Target, a Fur family transcriptional regulator from a Thermoprotei archaeon: MKKLQLALRACKGRLWNEAIRFLRQNFEFIPTQFVHVVMEKGGSFHTAQRYLYIAKQLGLVKVVRRRGRLPIYRSELYCDTSDRLNAFTAQTRRIVGVCPEHGELTREEVFEDEVRGIRLLKCIYCGSIVRRMIDI

Starting design, a 63-residue minibinder: QVYYSERSFMIYEEIQEELMKRLDRLIRENPGISEEEIEEAMRLIDEILKEVARILEEIERRQ

Co-folded model of the target and the binder:
């Protein structure tokens, strides 16, 4: 516990608060989503990775499945604040496709895969083929 | 500005996990270790990881 307490002294201020905000707003995510949010707010790759590591040690995020080597994280902060906030936030998010199992998906909730030479959009949660939505 | 690949994330994470495991072992094997000694070890790990991040950034820029 001393090691974690010392690491937490470095985890404060605007960048850490932005990382926590991401965790409150996103139920599941891949590591690059978290890292790039911290970097967009002015952090370094090193700082973003350190924040993700600390979040894992605190139990704020958990790996819930993998796609190959890629961990898919679940935010444990999402459950405490999220249905009303996510409904509000969804007013501003672009939906890029529809998963047959999971409904409307944002850009962060899809990935491209190649099947027999055809590039398909897939759901990060289940891997089902996602029907694209055309942005208006 | 610099996009980091999944591979770069995984390389950094693996090194970080190994270094932190070694720190945990050091603390466990030395119950009298001071807070200052732990902080110094963490600073060293931080410097190593900053160097790893710089190397990964260089690799990403060349692609």
């Amino acid at each position: 516990m001393k090691k974690l307490q010392l690491a937490l002294r470095a985890c404060k201020g605007r960048l850490w608060n932005e990382a926590i905000r991401f965790l409150r707003q996103n139920f599941e995510f891949i590591p690059t989503q978290f890292v790039h949010v911290v970097m967009e707010k002015g952090g370094s790759f090193h700082t973003a990775q350190r924040y993700l590591y600390i979040a894992k040690q605190l139990g704020l995020v958990k790996v819930v499945r993998r796609r190959g080597r890629l961990p898919i994280y679940r935010s444990e902060l999402y459950c405490d604040t999220s249905d009303r906030l996510n409904a509000f936030t969804a007013q501003t998010r672009r939906i890029v496709g529809v998963c047959p199992e999971h409904g409307e998906l944002t850009r962060e909730e899809v990935f491209e895969d190649e099947v027999r030479g055809i590039r398909l959009l897939k759901c990060i949660y289940c891997g089902s083929i996602v029907r694209r939505m055309i942005d208006i | 500005q610099v996009y980091y690949s999944e591979r770069s994330f995984m390389i950094y994470e693996e090194i970080q996990e190994e270094l932190m495991k070694r720190l945990d072992r050091l603390i466990r094997e030395n119950p009298g270790i001071s807070e200052e000694e732990i902080e110094e070890a963490m600073r060293l790990i931080d410097e190593i990881l900053k160097e790893v991040a710089r190397i990964l950034e260089e690799i990403e820029r060349r692609q």

The binder lays two helices and its N-terminal loop against a mostly helical site. There the target offers nonpolar groups such as Pro31, Met39 and Phe45, polar side chains such as His46 and Gln49, and positive charges such as Lys3 and Lys56. All structures and binding effects here are model predictions, so experiments might show something different. Substitutions are always in the binder, and each mutant is built from and compared with the current lead, the best design so far.

## Mutant 1

Problem: Binder Phe9 packs against target Pro31, Gln49 and Leu52, and binder Met20 against target Lys3 and Tyr53. What do F9V and M20Y do together?

Solution: The modelled interface improves, and this mutant becomes the current lead. Val9 meets target Pro31, Thr32 and Phe45 and makes a backbone hydrogen bond with Gln49, while Tyr20 keeps methionine's partners. The compact valine may seat the first helix better, though this pair cannot separate the two effects.

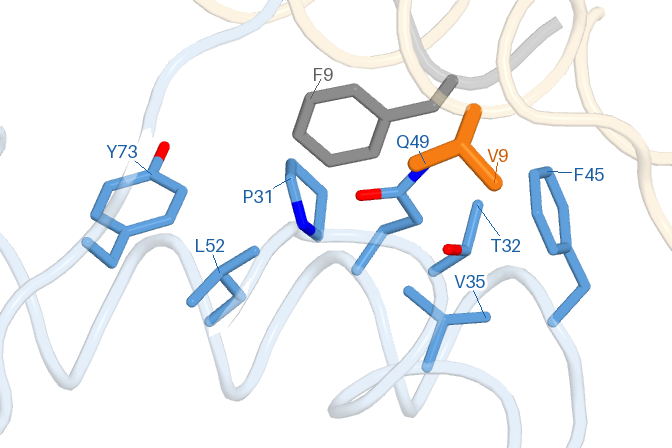
F9V near target Pro31, Thr32, Phe45 and Gln49, with the old side chain gray, the new one orange and target residues blue. Throughout, dashed lines are the polar contacts of just the one model drawn; some don't hold up in repeat predictions, and the text doesn't count them.

## Mutant 2

Problem: Binder Glu17 forms a salt bridge with target Lys56, and binder Ala53 touches target Phe45. How does E17Y with A53R fare?

Solution: It is predicted to bind far worse, and no reliable pose emerges. Losing a charge pair could be responsible, as could crowding Phe45 with a long arginine.

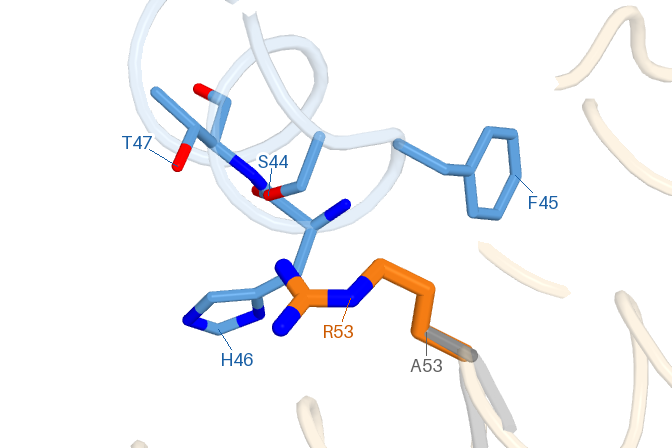
A53R overlaid on the lead's pose, near target Phe45 and His46.

## Mutant 3

Problem: Binder Glu13 pairs with target Lys56 and hydrogen-bonds to Tyr73, while binder Ile33 has no lasting target contact. What follows from E13M and I33L?

Solution: The mutant is a better predicted binder and takes over as the current lead. Met13 lies against target Pro31, Leu52 and Tyr73, while Leu33 stays out of contact. That largely nonpolar patch plausibly suits methionine better than a carboxylate, although a contribution from I33L remains possible.

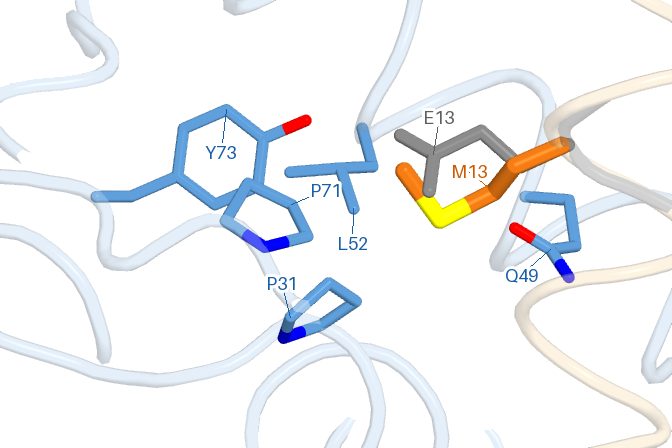
E13M near target Pro31, Leu52 and Tyr73, with the old binder overlaid on the new pose.

## Mutant 4

Problem: Binder Tyr4 rests on target Met39 and Phe45, with a backbone hydrogen bond to His36. Binder Met42 touches target Lys3 and Leu6. What happens with Y4F and M42E?

Solution: Predicted binding is much worse, with no dependable placement of the binder. Putting a charge against Leu6 may be costly, but the loss of tyrosine's hydroxyl could also matter.

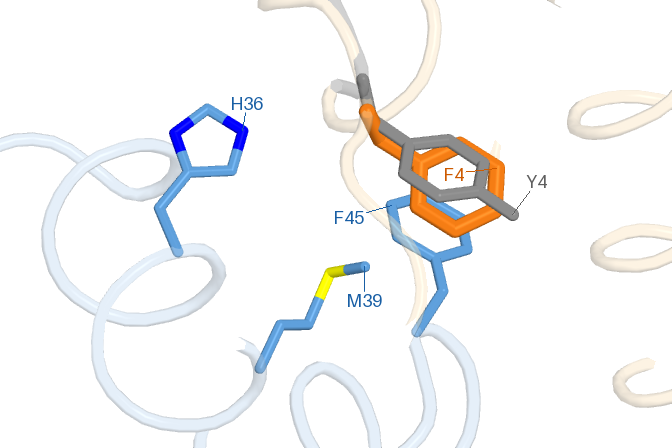
Y4F overlaid on the lead's pose, near target His36, Met39 and Phe45.

## Mutant 5

Problem: Binder Asp24 makes a salt bridge with target Lys3. What is the effect of D24I?

Solution: The modelled interface deteriorates sharply. Ile24 finds no stable partner and the binder shifts, its Tyr20 and Met42 leaving target Lys3 and its Glu39 leaving target Leu6. The negative charge probably helps position this end of the binder.

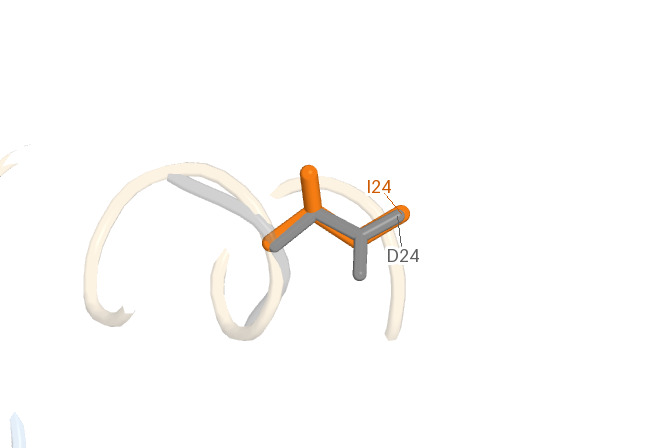
D24I with the old binder overlaid on the new pose and no target residue close enough to draw.

## Mutant 6

Problem: Binder Val9 sits among target Pro31, Thr32, Val35 and Phe45, and binder Met42 against target Lys3 and Leu6. How do V9F and M42K perform?

Solution: This is a far poorer predicted binder, without a trustworthy pose. The ring may crowd its site, and the lysine may repel target Lys3. Both mutants with a charge at position 42 fare badly, but each carries a second substitution.

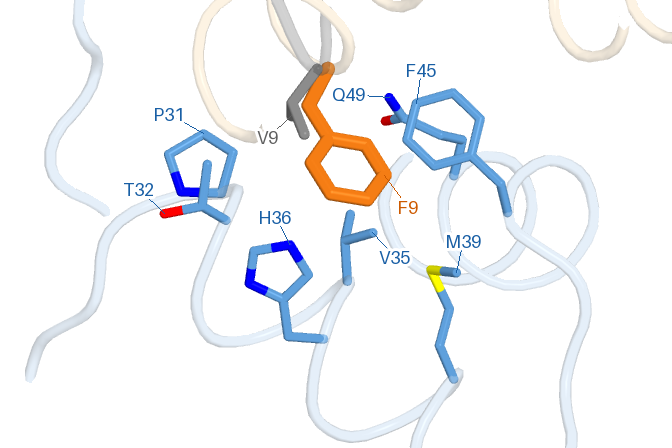
V9F overlaid on the lead's pose, near target Pro31, Val35 and Phe45.

## Mutant 7

Problem: Binder Val9 has the same neighbors, and binder Ala53 only grazes target Phe45 and His46. What if V9F is combined with A53E?

Solution: The mutant is predicted to bind much worse. Glu53 hydrogen-bonds to the backbone of target Phe45 and His46, but Phe9 trades target Thr32 and Phe45 for Leu52. Binder Met10, Met13 and Leu56 also lose contacts, suggesting that the new bonds come with a poorer overall fit.

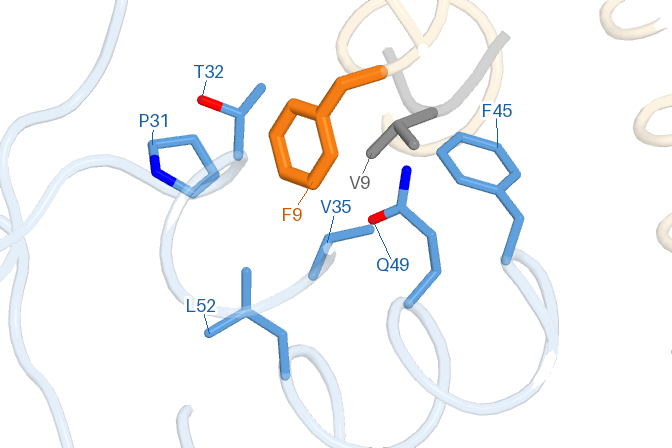
V9F near target Pro31, Val35, Gln49 and Leu52.

## Mutant 8

Problem: Binder Tyr4, in the N-terminal loop, contacts target His36, Met39 and Phe45. What does Y4P do?

Solution: The modelled interface improves, making this the current lead. Pro4 preserves the packing and the backbone hydrogen bond to His36. Binder Tyr3 now reaches target Met39 and Glu40, and binder Met42 reaches target Ala7. Proline restricts backbone rotation, so it may hold the loop in a shape that presents Tyr3 well.

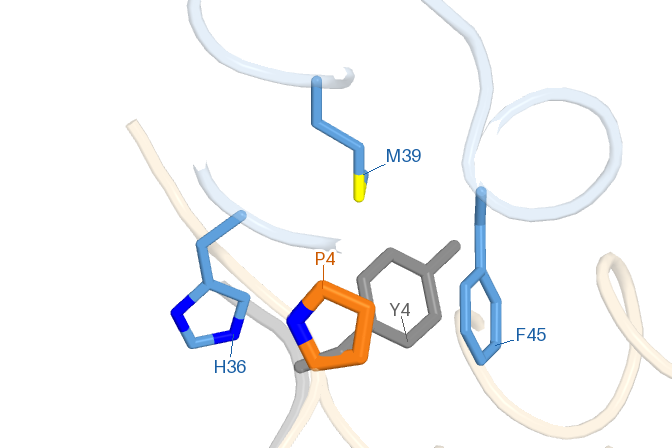
Y4P near target His36, Met39 and Phe45.

## Mutant 9

Problem: Binder Val9 still packs among target Pro31, Thr32, Val35 and Phe45. What does V9F do alone?

Solution: It yields a much poorer predicted binder. Phe9 again exchanges target Thr32 and Phe45 for Leu52. Binder Met13 loses target Pro31 and Tyr73, and binder Glu6 loses a hydrogen bond to target His102. The ring seems too bulky to fit without disturbing its neighbors along the helix.

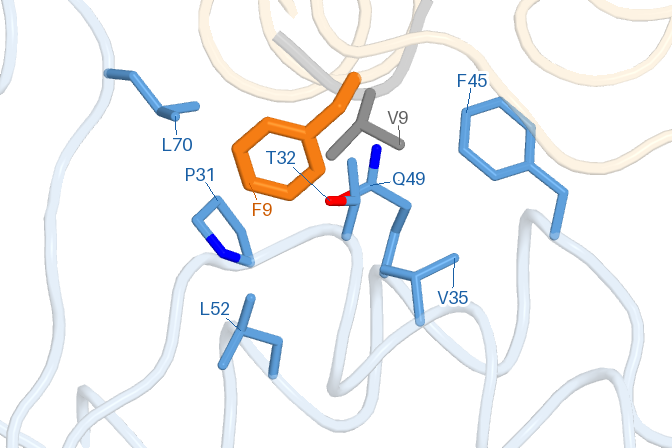
V9F near target Pro31, Thr32, Phe45 and Leu52.

## Mutant 10

Problem: Binder Pro4 contacts target His36, Met39 and Phe45, and binder Val9 also touches that Phe45. What comes of P4F with V9F?

Solution: The modelled interface deteriorates greatly. Phe4 retains proline's contacts, but binder Tyr3 leaves target Met39 and Glu40, and Phe9 misses target Thr32, Val35 and Phe45. V9F alone could account for a setback this large.

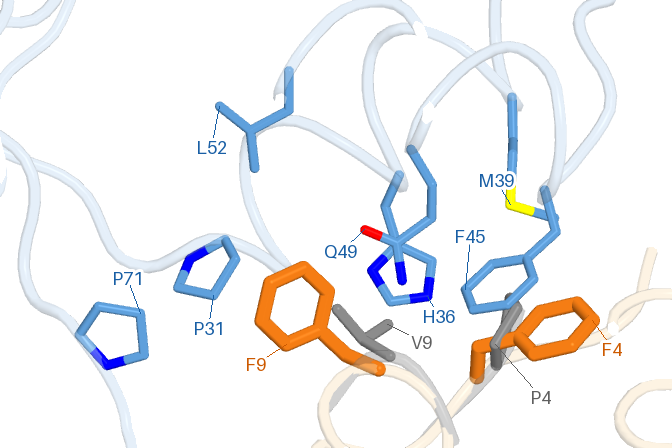
P4F and V9F near target Pro31, His36, Met39 and Phe45.

## Mutant 11

Problem: Binder Gln16 lies against target Tyr53. How does Q16I compare?

Solution: It is predicted to bind far worse. Ile16 still touches Tyr53, so the contacts do not explain the result. A branched, nonpolar side chain may suit this spot less well than flexible, polar glutamine.

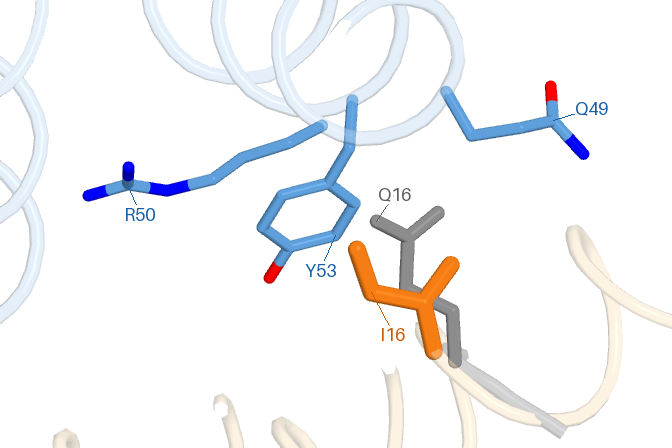
Q16I near target Gln49, Arg50 and Tyr53.

## Mutant 12

Problem: Binder Pro4 and Val9 share target Phe45, and the proline also hydrogen-bonds through the backbone to target His36. What happens when P4Y and V9F restore the starting residues?

Solution: The result is a far poorer predicted binder. Tyr4 packs on target Met39 and Phe45 but lacks the His36 bond, and Phe9 loses target Thr32 and Phe45. Binder Tyr3 and Glu6 also give up contacts, consistent with the smaller residues fitting better.

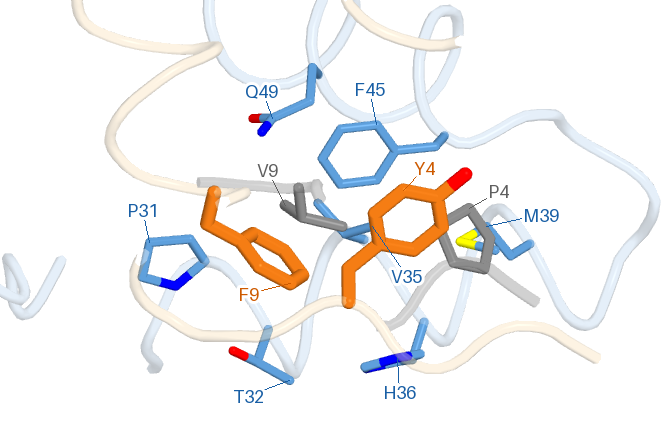
P4Y and V9F near target Pro31, His36, Met39 and Phe45.

## Mutant 13

Problem: Binder Glu6 touches target Leu70 and hydrogen-bonds to His102, while binder Ala53 rests on target Phe45 and His46. What do E6V and A53V bring?

Solution: The modelled interface deteriorates. Val6 reaches only target Thr32, and Val53 keeps alanine's partners while binder Glu57 loses target Phe45. The missing His102 bond is a plausible cause, though extra bulk at position 53 may contribute.

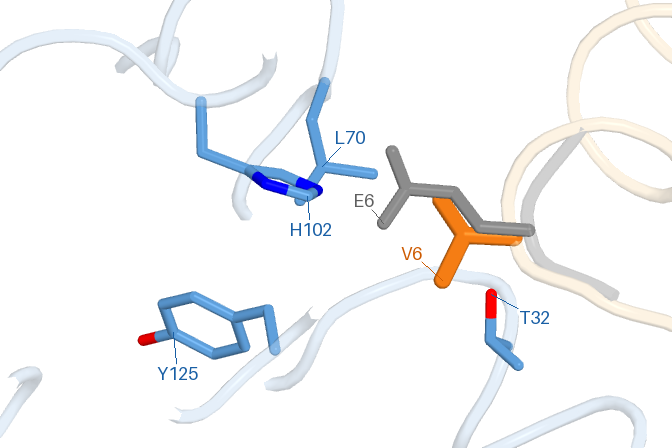
E6V near target Thr32, Leu70 and His102.

## Mutant 14

Problem: Binder Glu6 reaches target Leu70 and His102, and binder Leu49 just brushes target His46. How does E6D with L49I fare?

Solution: Predicted binding is far worse. Asp6 hydrogen-bonds to target Thr32 instead, Ile49 packs against His46, and binder Val9 loses target Phe45. Aspartate keeps the charge but may be too short to reach His102. The part played by L49I is unresolved.

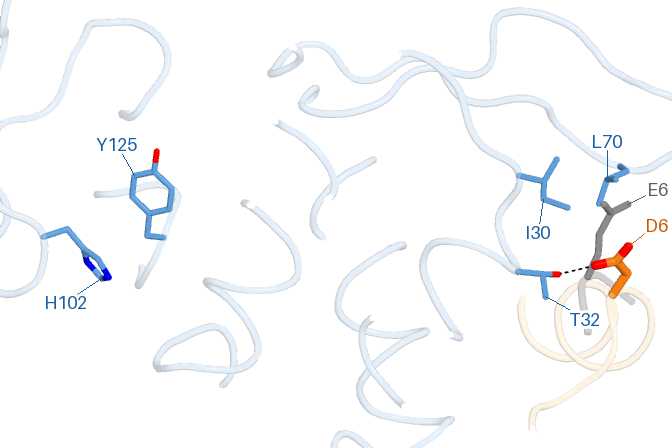
E6D near target Thr32, Leu70 and His102.

## Mutant 15

Problem: Binder Gln1 makes only glancing contact with target Met39. What does Q1V do?

Solution: Predicted binding is essentially unchanged, and the current lead stays. Val1 has no persistent target contact, so this terminal side chain probably contributes little.

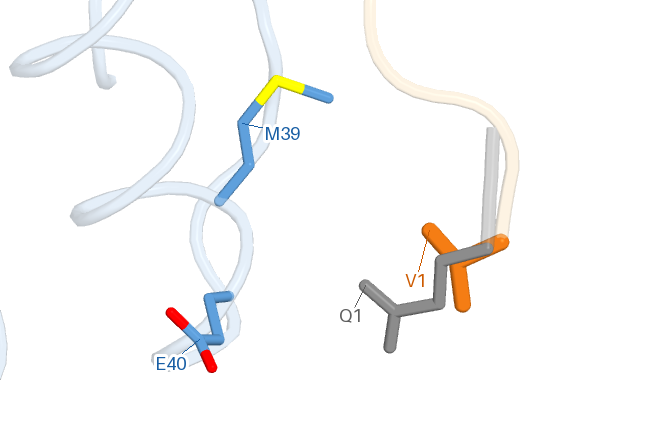
Q1V near target Met39 and Glu40.

## Mutant 16

Problem: Binder Pro4 contacts target His36, Met39 and Phe45, and binder Ala53 contacts target Phe45 and His46. What results from P4F and A53E?

Solution: This mutant is a poorer predicted binder. Phe4 keeps proline's partners and Glu53 bonds to the backbone of target His46, but binder Tyr12 loses its packing on that histidine. Binder Tyr3 again leaves target Met39 and Glu40, so either substitution may be at fault.

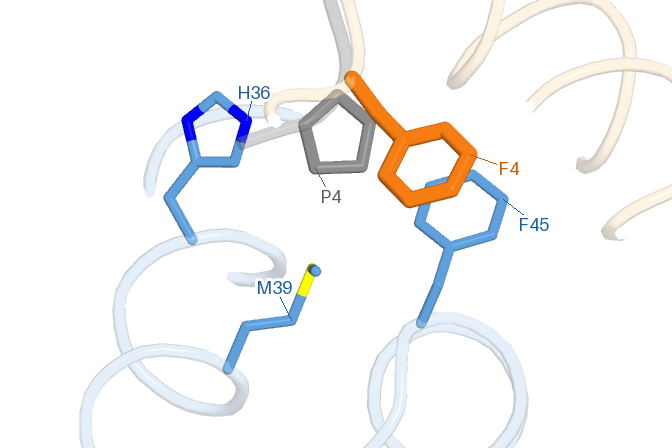
P4F near target His36, Met39 and Phe45.

## Mutant 17

Problem: Binder Met10 packs against target Leu70 and Pro71. What is the effect of M10L?

Solution: The modelled interface is about as good as before, and the substitution is not kept. Leu10 holds target Leu70 and exchanges Pro71 for Arg69. Either medium-sized nonpolar side chain appears adequate here.

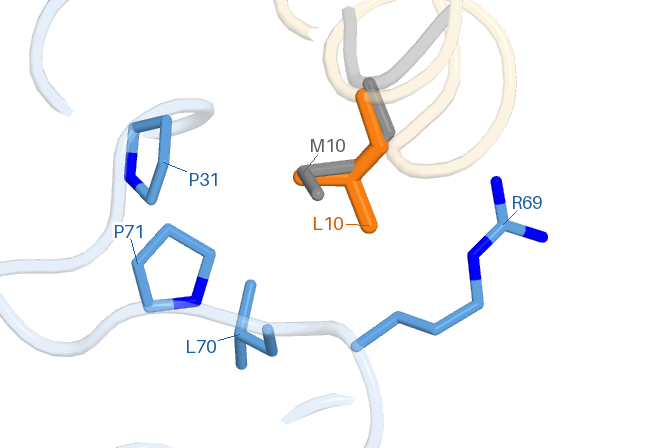
M10L near target Arg69, Leu70 and Pro71.

## Mutant 18

Problem: Binder Tyr12 hydrogen-bonds to target His46 and packs on His46 and Gln49, while binder Glu17 pairs with target Lys56. What do Y12F and E17R do?

Solution: The mutant is predicted to bind worse. Phe12 still packs but has no hydroxyl to bond with, and Arg17, now sharing the charge of Lys56, finds no steady partner. Binder Glu14 also loses its salt bridge to target Arg69. Any of these polar losses could matter.

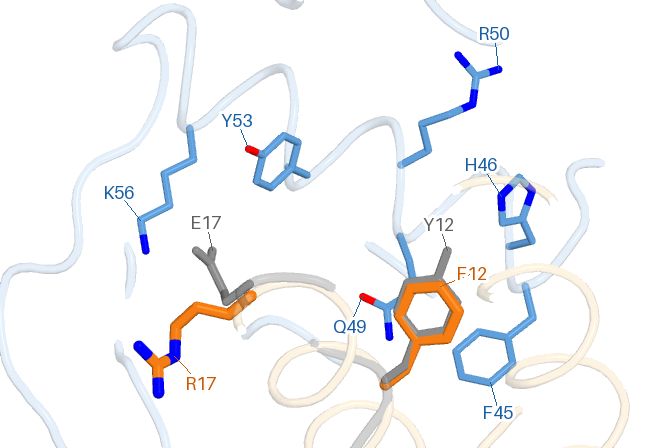
Y12F and E17R near target His46, Gln49 and Lys56.

## Mutant 19

Problem: Binder Pro4 rests on target Met39 and Phe45, and binder Ala53 on target Phe45 and His46. How do P4I and A53V perform?

Solution: The modelled interface deteriorates badly. Ile4 loses target Met39, binder Tyr3 loses target Met39 and Glu40, and binder Glu57 loses target Phe45, although Val53 keeps alanine's contacts. A less well-shaped loop and crowding near Phe45 are both possible causes.

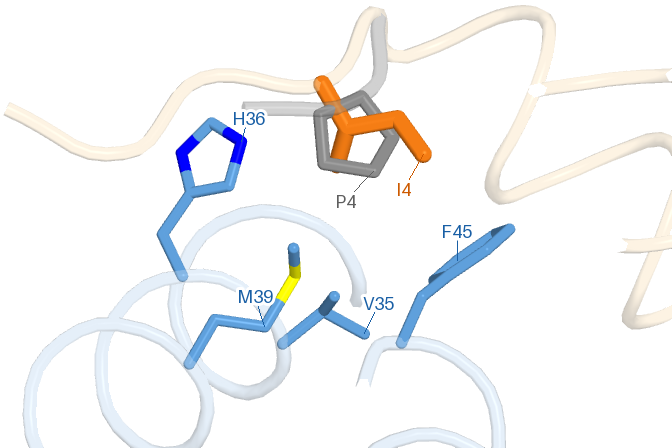
P4I near target His36, Met39 and Phe45.

## What the target wants

The best design overall is mutant 8, which carries Y4P, F9V, E13M, M20Y and I33L. It has a confidently modelled interface and is predicted to bind far better than the start.

Final design: QVYPSERSVMIYMEIQEELYKRLDRLIRENPGLSEEEIEEAMRLIDEILKEVARILEEIERRQ

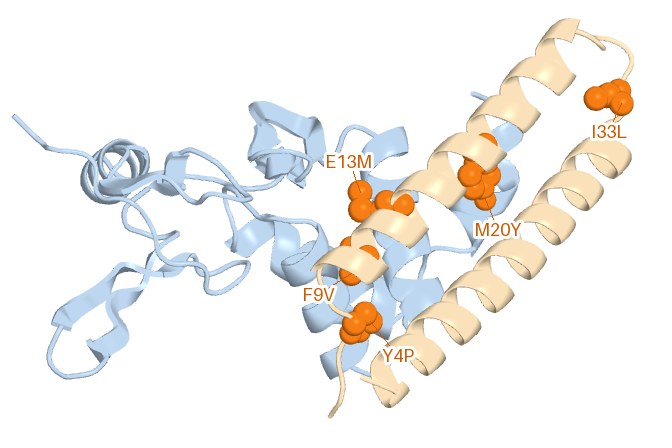
The final complex, with the target pale blue, the binder pale orange and side chains that differ from the start as orange spheres.

The predictions favor compact binder residues around target Phe45. Pro4 keeps the loop against target His36 and Met39, and valine at position 9 clearly outperforms phenylalanine. On evidence from paired substitutions, they also favor Ala53 near target Phe45, nonpolar Met13 against target Pro31 and Tyr73, and an uncharged Met42. Position 10 accepts methionine or leucine, and position 1 seems to matter little.

Around this core, the predictions favor polar side chains with the reach and charge to meet their partners: binder Glu6 for target His102, binder Tyr12 for target His46, and binder Glu17 for target Lys56, though none is tested alone. Single substitutions support keeping binder Gln16 and Asp24, even though the final model lacks the salt bridge from Asp24 to target Lys3. The changes to avoid are a bulky ring at position 9, isoleucine at 16 or 24 and, more tentatively, any replacement of Pro4 or enlargement of Ala53.